# Exploring an antibody interface with an archaeal PUA domain

The target is the PUA domain of probable tRNA pseudouridine synthase B from Archaeoglobus fulgidus.

Target sequence: LPKIVIKDSAVDAICHGANLSVRGVAYVEKNVKKDSTVAIFTLKNELVAIGRALMDAEDIYRLKKGIAADIQRVMM

Starting antibody Fv, numbered sequentially along each chain: VH: QVQLVQSGAEVKKPGSSVKVSCKASGYTFSNQLISWVRQAPGQGLEWMGRIIIIFDITNYAQKFQGRVTITADKSTSTAYMELSSLRSEDTAVYYCARLNIGGKPIKGFRYWGQGTTVTVSS VL: QSVLTQPPSASGTPGQRVTISCSGSSSNFESLRINWYQQLPGTAPKLLIYDNNKRPRGVPDRFSGSKSGTSASLAISGLQSEDEADYYCAAYDESLVANVFGGGIKLTVL

All structures and binding effects described here are computed predictions, not measurements.

## 1. What does heavy T58K/N100S/I106S do?

Predicted binding is far weaker than for the starting design, which remains the incumbent. Of these residues, only heavy I106 in CDR-H3 has steady contacts beforehand, with target H16 and G17. Losing that hydrophobic cover is a plausible cause, but the candidate cannot be placed reliably and no substitution is isolated.

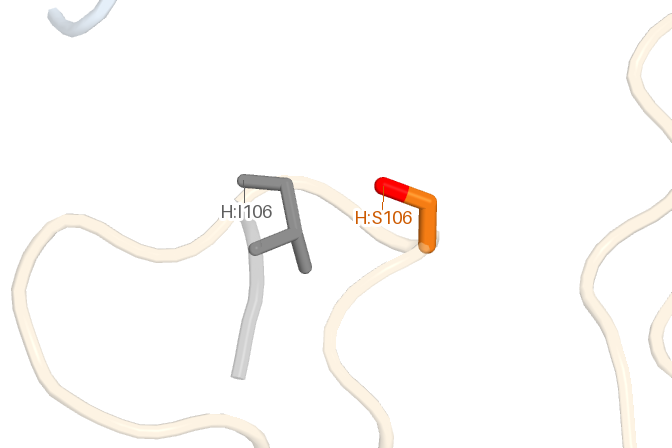
Heavy I106S, with the old side chain gray and the new one orange; target residues, blue elsewhere, are too distant to appear. Dashes in these pictures mark polar contacts in a single prediction; the text goes by what most predictions agree on, which may be fewer bonds.

## 2. How does heavy R50I/N59Y/I101M fare?

It is predicted to be tolerated, with no clear gain, so the incumbent stays. In CDR-H2, heavy position 50 gives up its salt bridge to target D12, while the new Y59 reaches D12 and hydrogen-bonds to the backbone of target D8 and S9. These changes may offset each other. In CDR-H3, methionine keeps isoleucine's contacts with target C15 and M76.

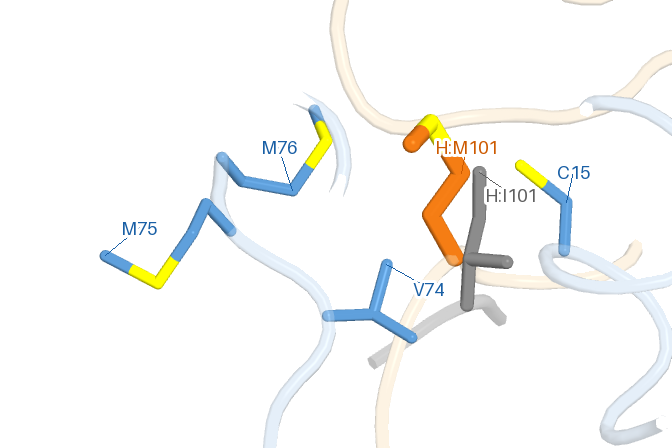
Heavy I101M beside target C15, V74, M75 and M76.

## 3. What about heavy N59H alone?

This candidate comes out slightly ahead in the prediction and becomes the incumbent. Neither asparagine nor histidine at this CDR-H2 position touches the target steadily here, so the contacts do not explain the small gain.

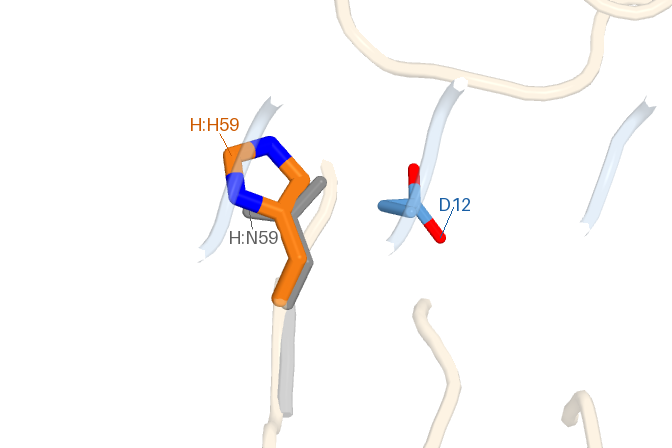
Heavy N59H near target D12.

## 4. What happens with heavy K104W?

The substitution is predicted to be severely damaging and is dropped. In the incumbent, this CDR-H3 lysine hydrogen-bonds to target N19 and the backbone of I71. A rigid tryptophan probably cannot reproduce what the flexible, amine-tipped side chain does, though the resulting complex is too uncertain to inspect.

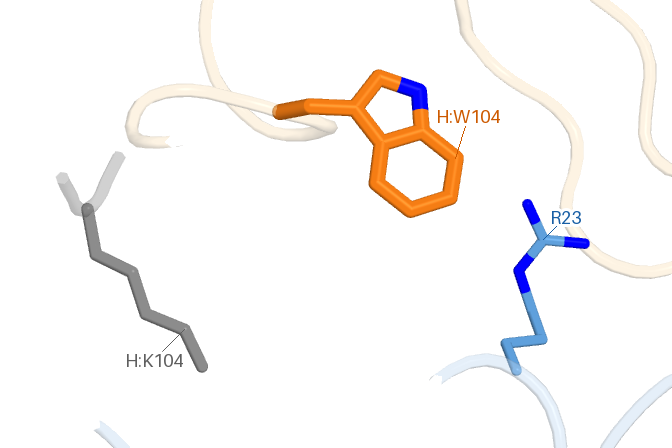
Heavy K104W with target R23, the earlier binder overlaid on the new pose.

## 5. Where does heavy N31L/N100D with light S31D land?

Predicted binding is essentially unchanged, and the incumbent stays. Heavy N31 in CDR-H1 only grazes target M76, while the other two positions, in CDR-H3 and CDR-L1, have no steady contacts. None of the replacements engages the target, although other heavy residues close in on M76 and heavy I106 leaves target G17.

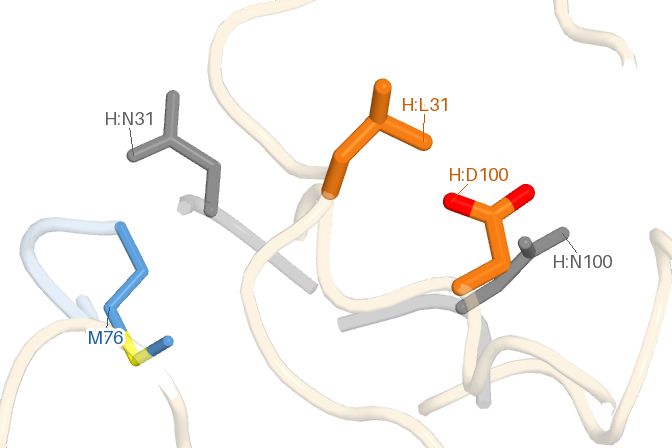
Heavy N31L/N100D with target M76.

## 6. What is the effect of light Y92N?

The candidate falls far behind in the prediction, with no dependable binding arrangement. The incumbent's CDR-L3 tyrosine does two jobs: it hydrogen-bonds to target D12 and lies against D12, A13 and H16. Asparagine can form hydrogen bonds too, but probably lacks the necessary reach and surface.

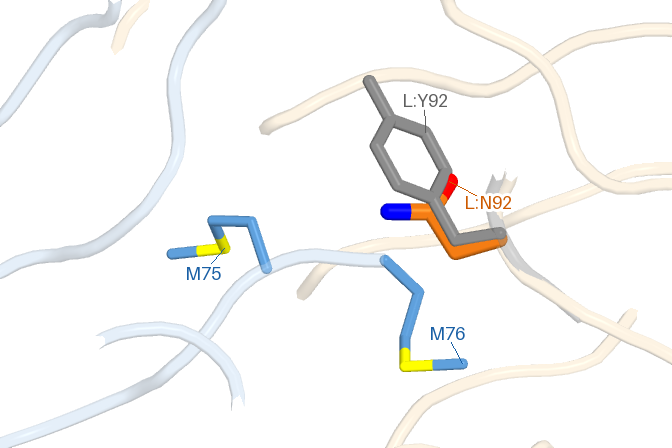
Light Y92N with target M75 and M76, the earlier binder overlaid on the new pose.

## 7. And light Y92T?

Predicted binding is again far weaker, so tyrosine stays. Threonine retains a hydroxyl but holds it close to the backbone, and no convincing complex emerges. Together, the two substitutions suggest that a small polar group cannot replace the aromatic ring beside target D12 and H16.

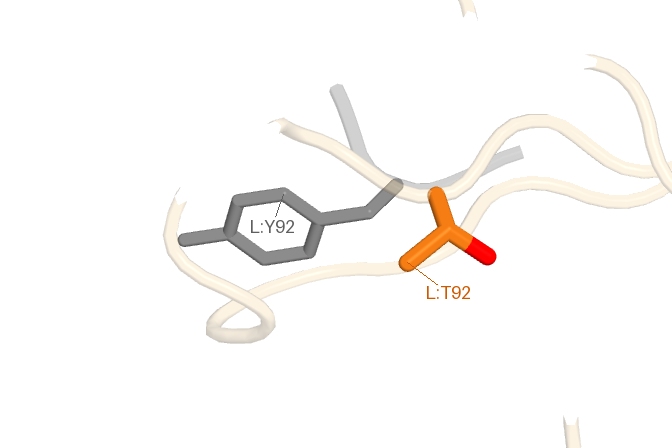
Light Y92T, with the two binders superimposed.

## 8. How does heavy I106N compare?

It comes out far behind in the prediction and is discarded. Asparagine is roughly isoleucine's size but polar, and with it the antibody's placement becomes uncertain. As with the serine in candidate 1, the likely cost is the loss of a hydrophobic CDR-H3 surface against target H16 and G17.

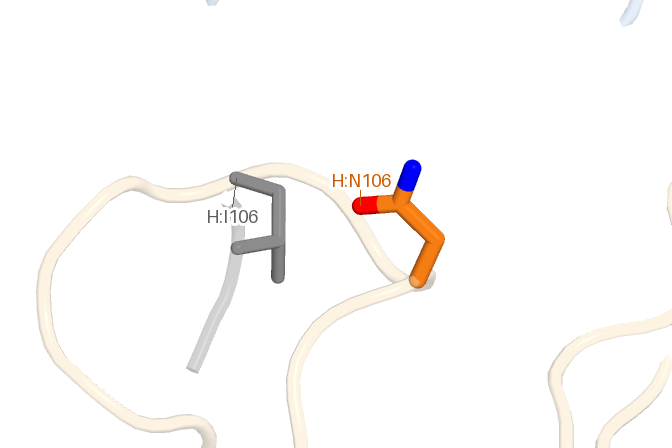
Heavy I106N in an overlay of the two binders.

## 9. What comes of heavy L99N/I106W with light Y92D?

The combination is predicted to be highly damaging and is not kept. All three original CDR3 residues touch target H16, so much of its surroundings changes at once. Light D92 could also repel target D12. Without a trustworthy structure, the blame cannot be divided.

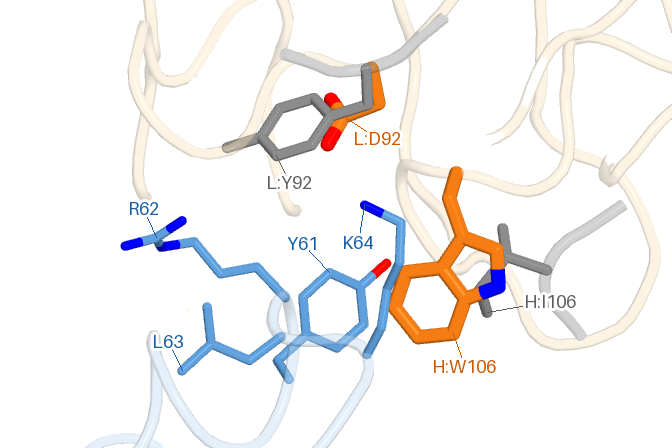
Heavy I106W and light Y92D with target Y61, R62, L63 and K64, the earlier binder overlaid on the new pose.

## 10. What does heavy F55W with light E94I/V97K do?

Predicted binding drops sharply, and the incumbent stands. Heavy F55 in CDR-H2 nestles among target V11, T42, E46 and V48, where tryptophan may be too large. In CDR-L3, light E94 meets target A13, and light V97 brushes S9 and D12. Any of the substitutions could be responsible, and the new contacts cannot be read reliably.

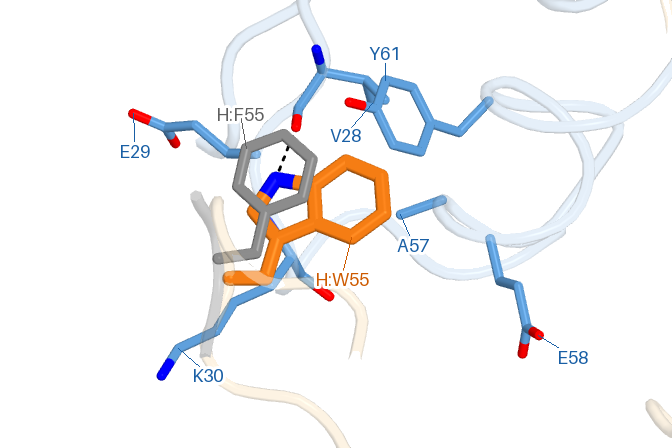
Heavy F55W with target V28, E29, K30, A57, E58 and Y61, the earlier binder overlaid on the new pose.

## 11. How does heavy R50H fare?

Predicted binding is stronger, making this the incumbent. Histidine exchanges the CDR-H2 salt bridge to target D12 for a hydrogen bond. Meanwhile, heavy H59 settles against target D8 and D12, and heavy G103 gains a backbone-to-backbone hydrogen bond with target V74. The shorter side chain may allow a closer fit that outweighs the lost charge pairing.

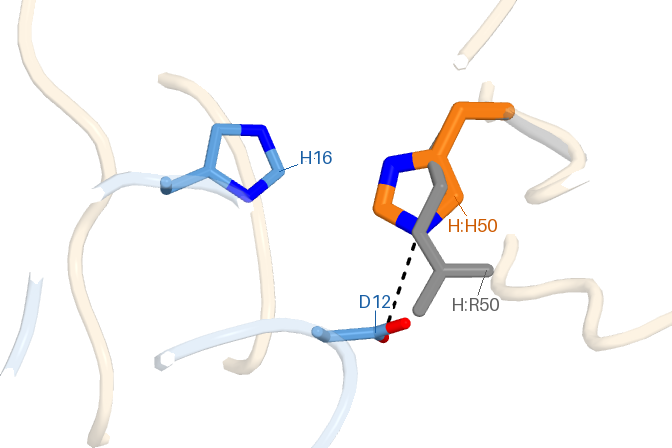
Heavy R50H beside target D12 and H16.

## 12. What about heavy H50R/H59N with light N99T?

This candidate comes out behind in the prediction, so both histidines stay. The salt bridge returns, but heavy position 59 loses target D8 and D12, and heavy G103 loses its bond to V74. In CDR-L3, threonine also gives up light N99's hydrogen bond to target H16. The result fits a preference for the histidine pair without isolating it.

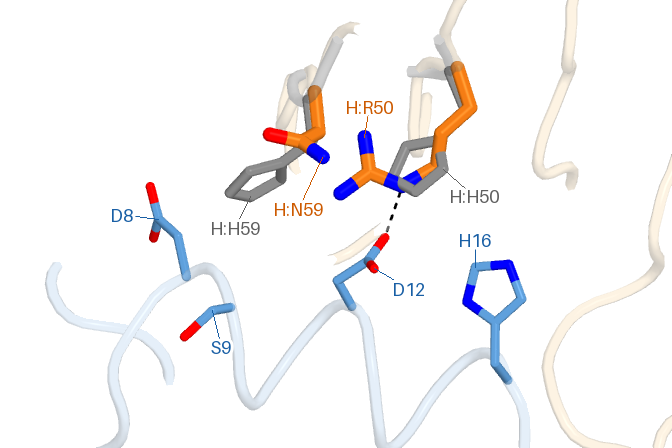
Heavy H50R/H59N with target D8, S9, D12 and H16.

## 13. What happens with heavy D56G/P105K and light N99Y?

The set is predicted to be advantageous, and all three substitutions enter the incumbent. Light Y99 rests against target H16 in place of asparagine's hydrogen bond. Heavy L33 and K107 also move onto H16 as heavy L99 and I106 leave it. Aromatic packing is an appealing explanation, but heavy G56 in CDR-H2 and K105 in CDR-H3 could contribute through loop shape despite having no steady contacts.

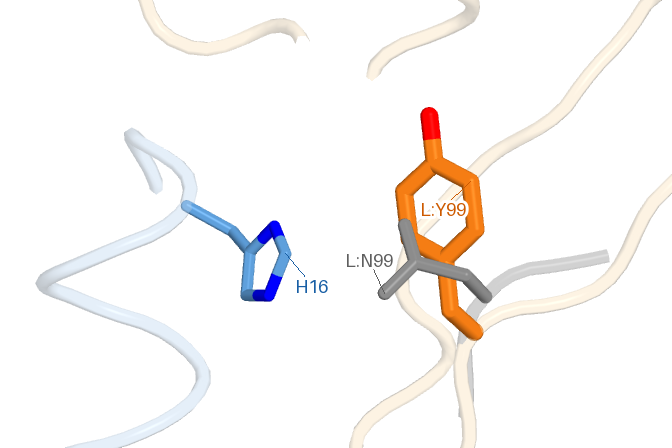
Light N99Y beside target H16.

## 14. What is the effect of heavy L33H?

Predicted binding is much weaker, and leucine is retained. This CDR-H1 residue lies against target H16 in the incumbent. A polar ring may suit that enclosed spot poorly, although the candidate's geometry is too uncertain to confirm it.

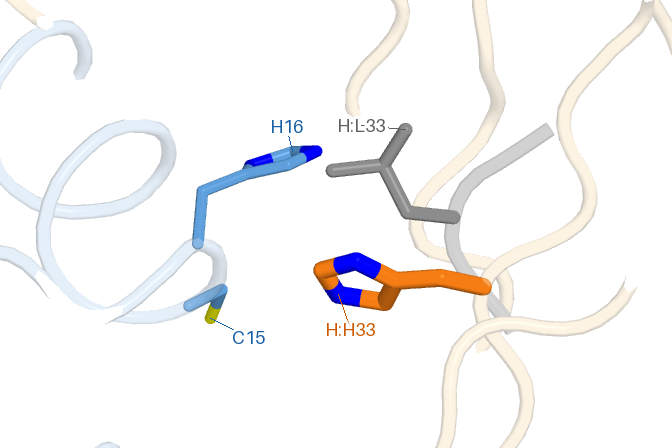
Heavy L33H with target C15 and H16.

## 15. Where does heavy H50R/G103K with light R33L land?

It lands far behind in the prediction, lacks a reliable placement and is rejected. It reverses the favorable heavy R50H and adds a long side chain where the CDR-H3 backbone bonds to target V74. It also removes light R33 in CDR-L1, which hydrogen-bonds to the backbone of target G17. Their separate costs are unknown.

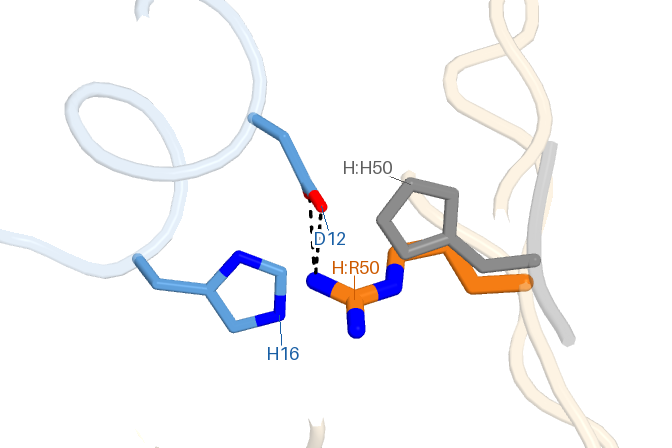
Heavy H50R with target D12 and H16.

## 16. How does light R33V compare?

The prediction is about level, leaving the incumbent in place. Valine loses the hydrogen bond to target G17 but still touches A18, while heavy I106 replaces heavy K107 against target H16. The arginine therefore looks dispensable, which hints that candidate 15 suffers mainly from its heavy substitutions, though leucine and valine need not behave alike.

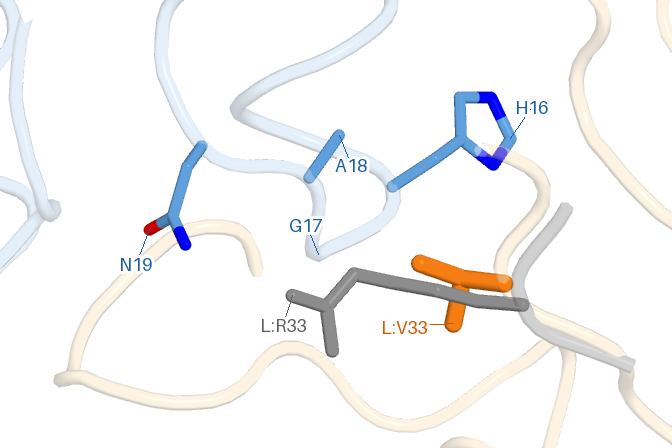
Light R33V with target H16, G17, A18 and N19.

## What does this target want from a binder?

The best design is candidate 13, carrying heavy R50H/D56G/N59H/P105K and light N99Y. It comes out far ahead of the start in the prediction, with moderate confidence in its modelled interface.

Final sequence: VH: QVQLVQSGAEVKKPGSSVKVSCKASGYTFSNQLISWVRQAPGQGLEWMGHIIIIFGITHYAQKFQGRVTITADKSTSTAYMELSSLRSEDTAVYYCARLNIGGKKIKGFRYWGQGTTVTVSS VL: QSVLTQPPSASGTPGQRVTISCSGSSSNFESLRINWYQQLPGTAPKLLIYDNNKRPRGVPDRFSGSKSGTSASLAISGLQSEDEADYYCAAYDESLVAYVFGGGIKLTVL

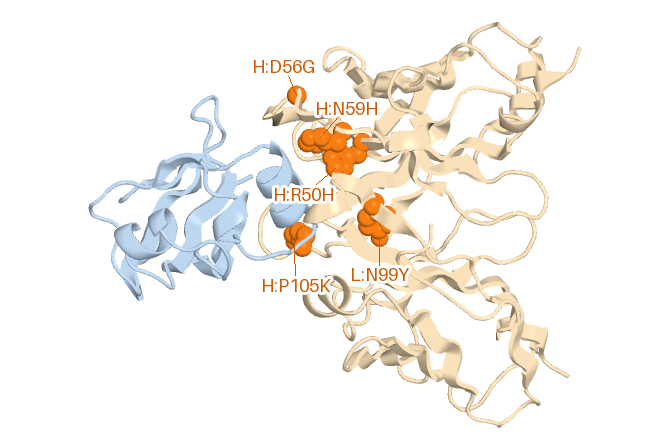
The final complex, with the target pale blue, the binder pale orange and side chains that differ from the start as orange spheres.

Around target D12, the predictions favor hydrogen-bonding rings: heavy H50, heavy H59 and light Y92. Around target H16, they favor aromatic and hydrophobic surfaces, supplied by light Y92 and Y99 and heavy L33 and F109, though Y99 is never tested alone.

Heavy I52, I54, F55, I57 and I101 provide hydrophobic cover for target V11, C15, V48 and M76, and heavy G103 bonds to the backbone of V74. Support for these rests mainly on the modelled contacts.

The predictions argue against small polar residues at light 92, polar replacements for heavy L33 or I106, and tryptophan at heavy 104, with the caveat that positions 104 and 106 are tested before their contacts shift. They also favor histidine over arginine at heavy 50, a reminder that an acidic target residue does not always call for a salt bridge.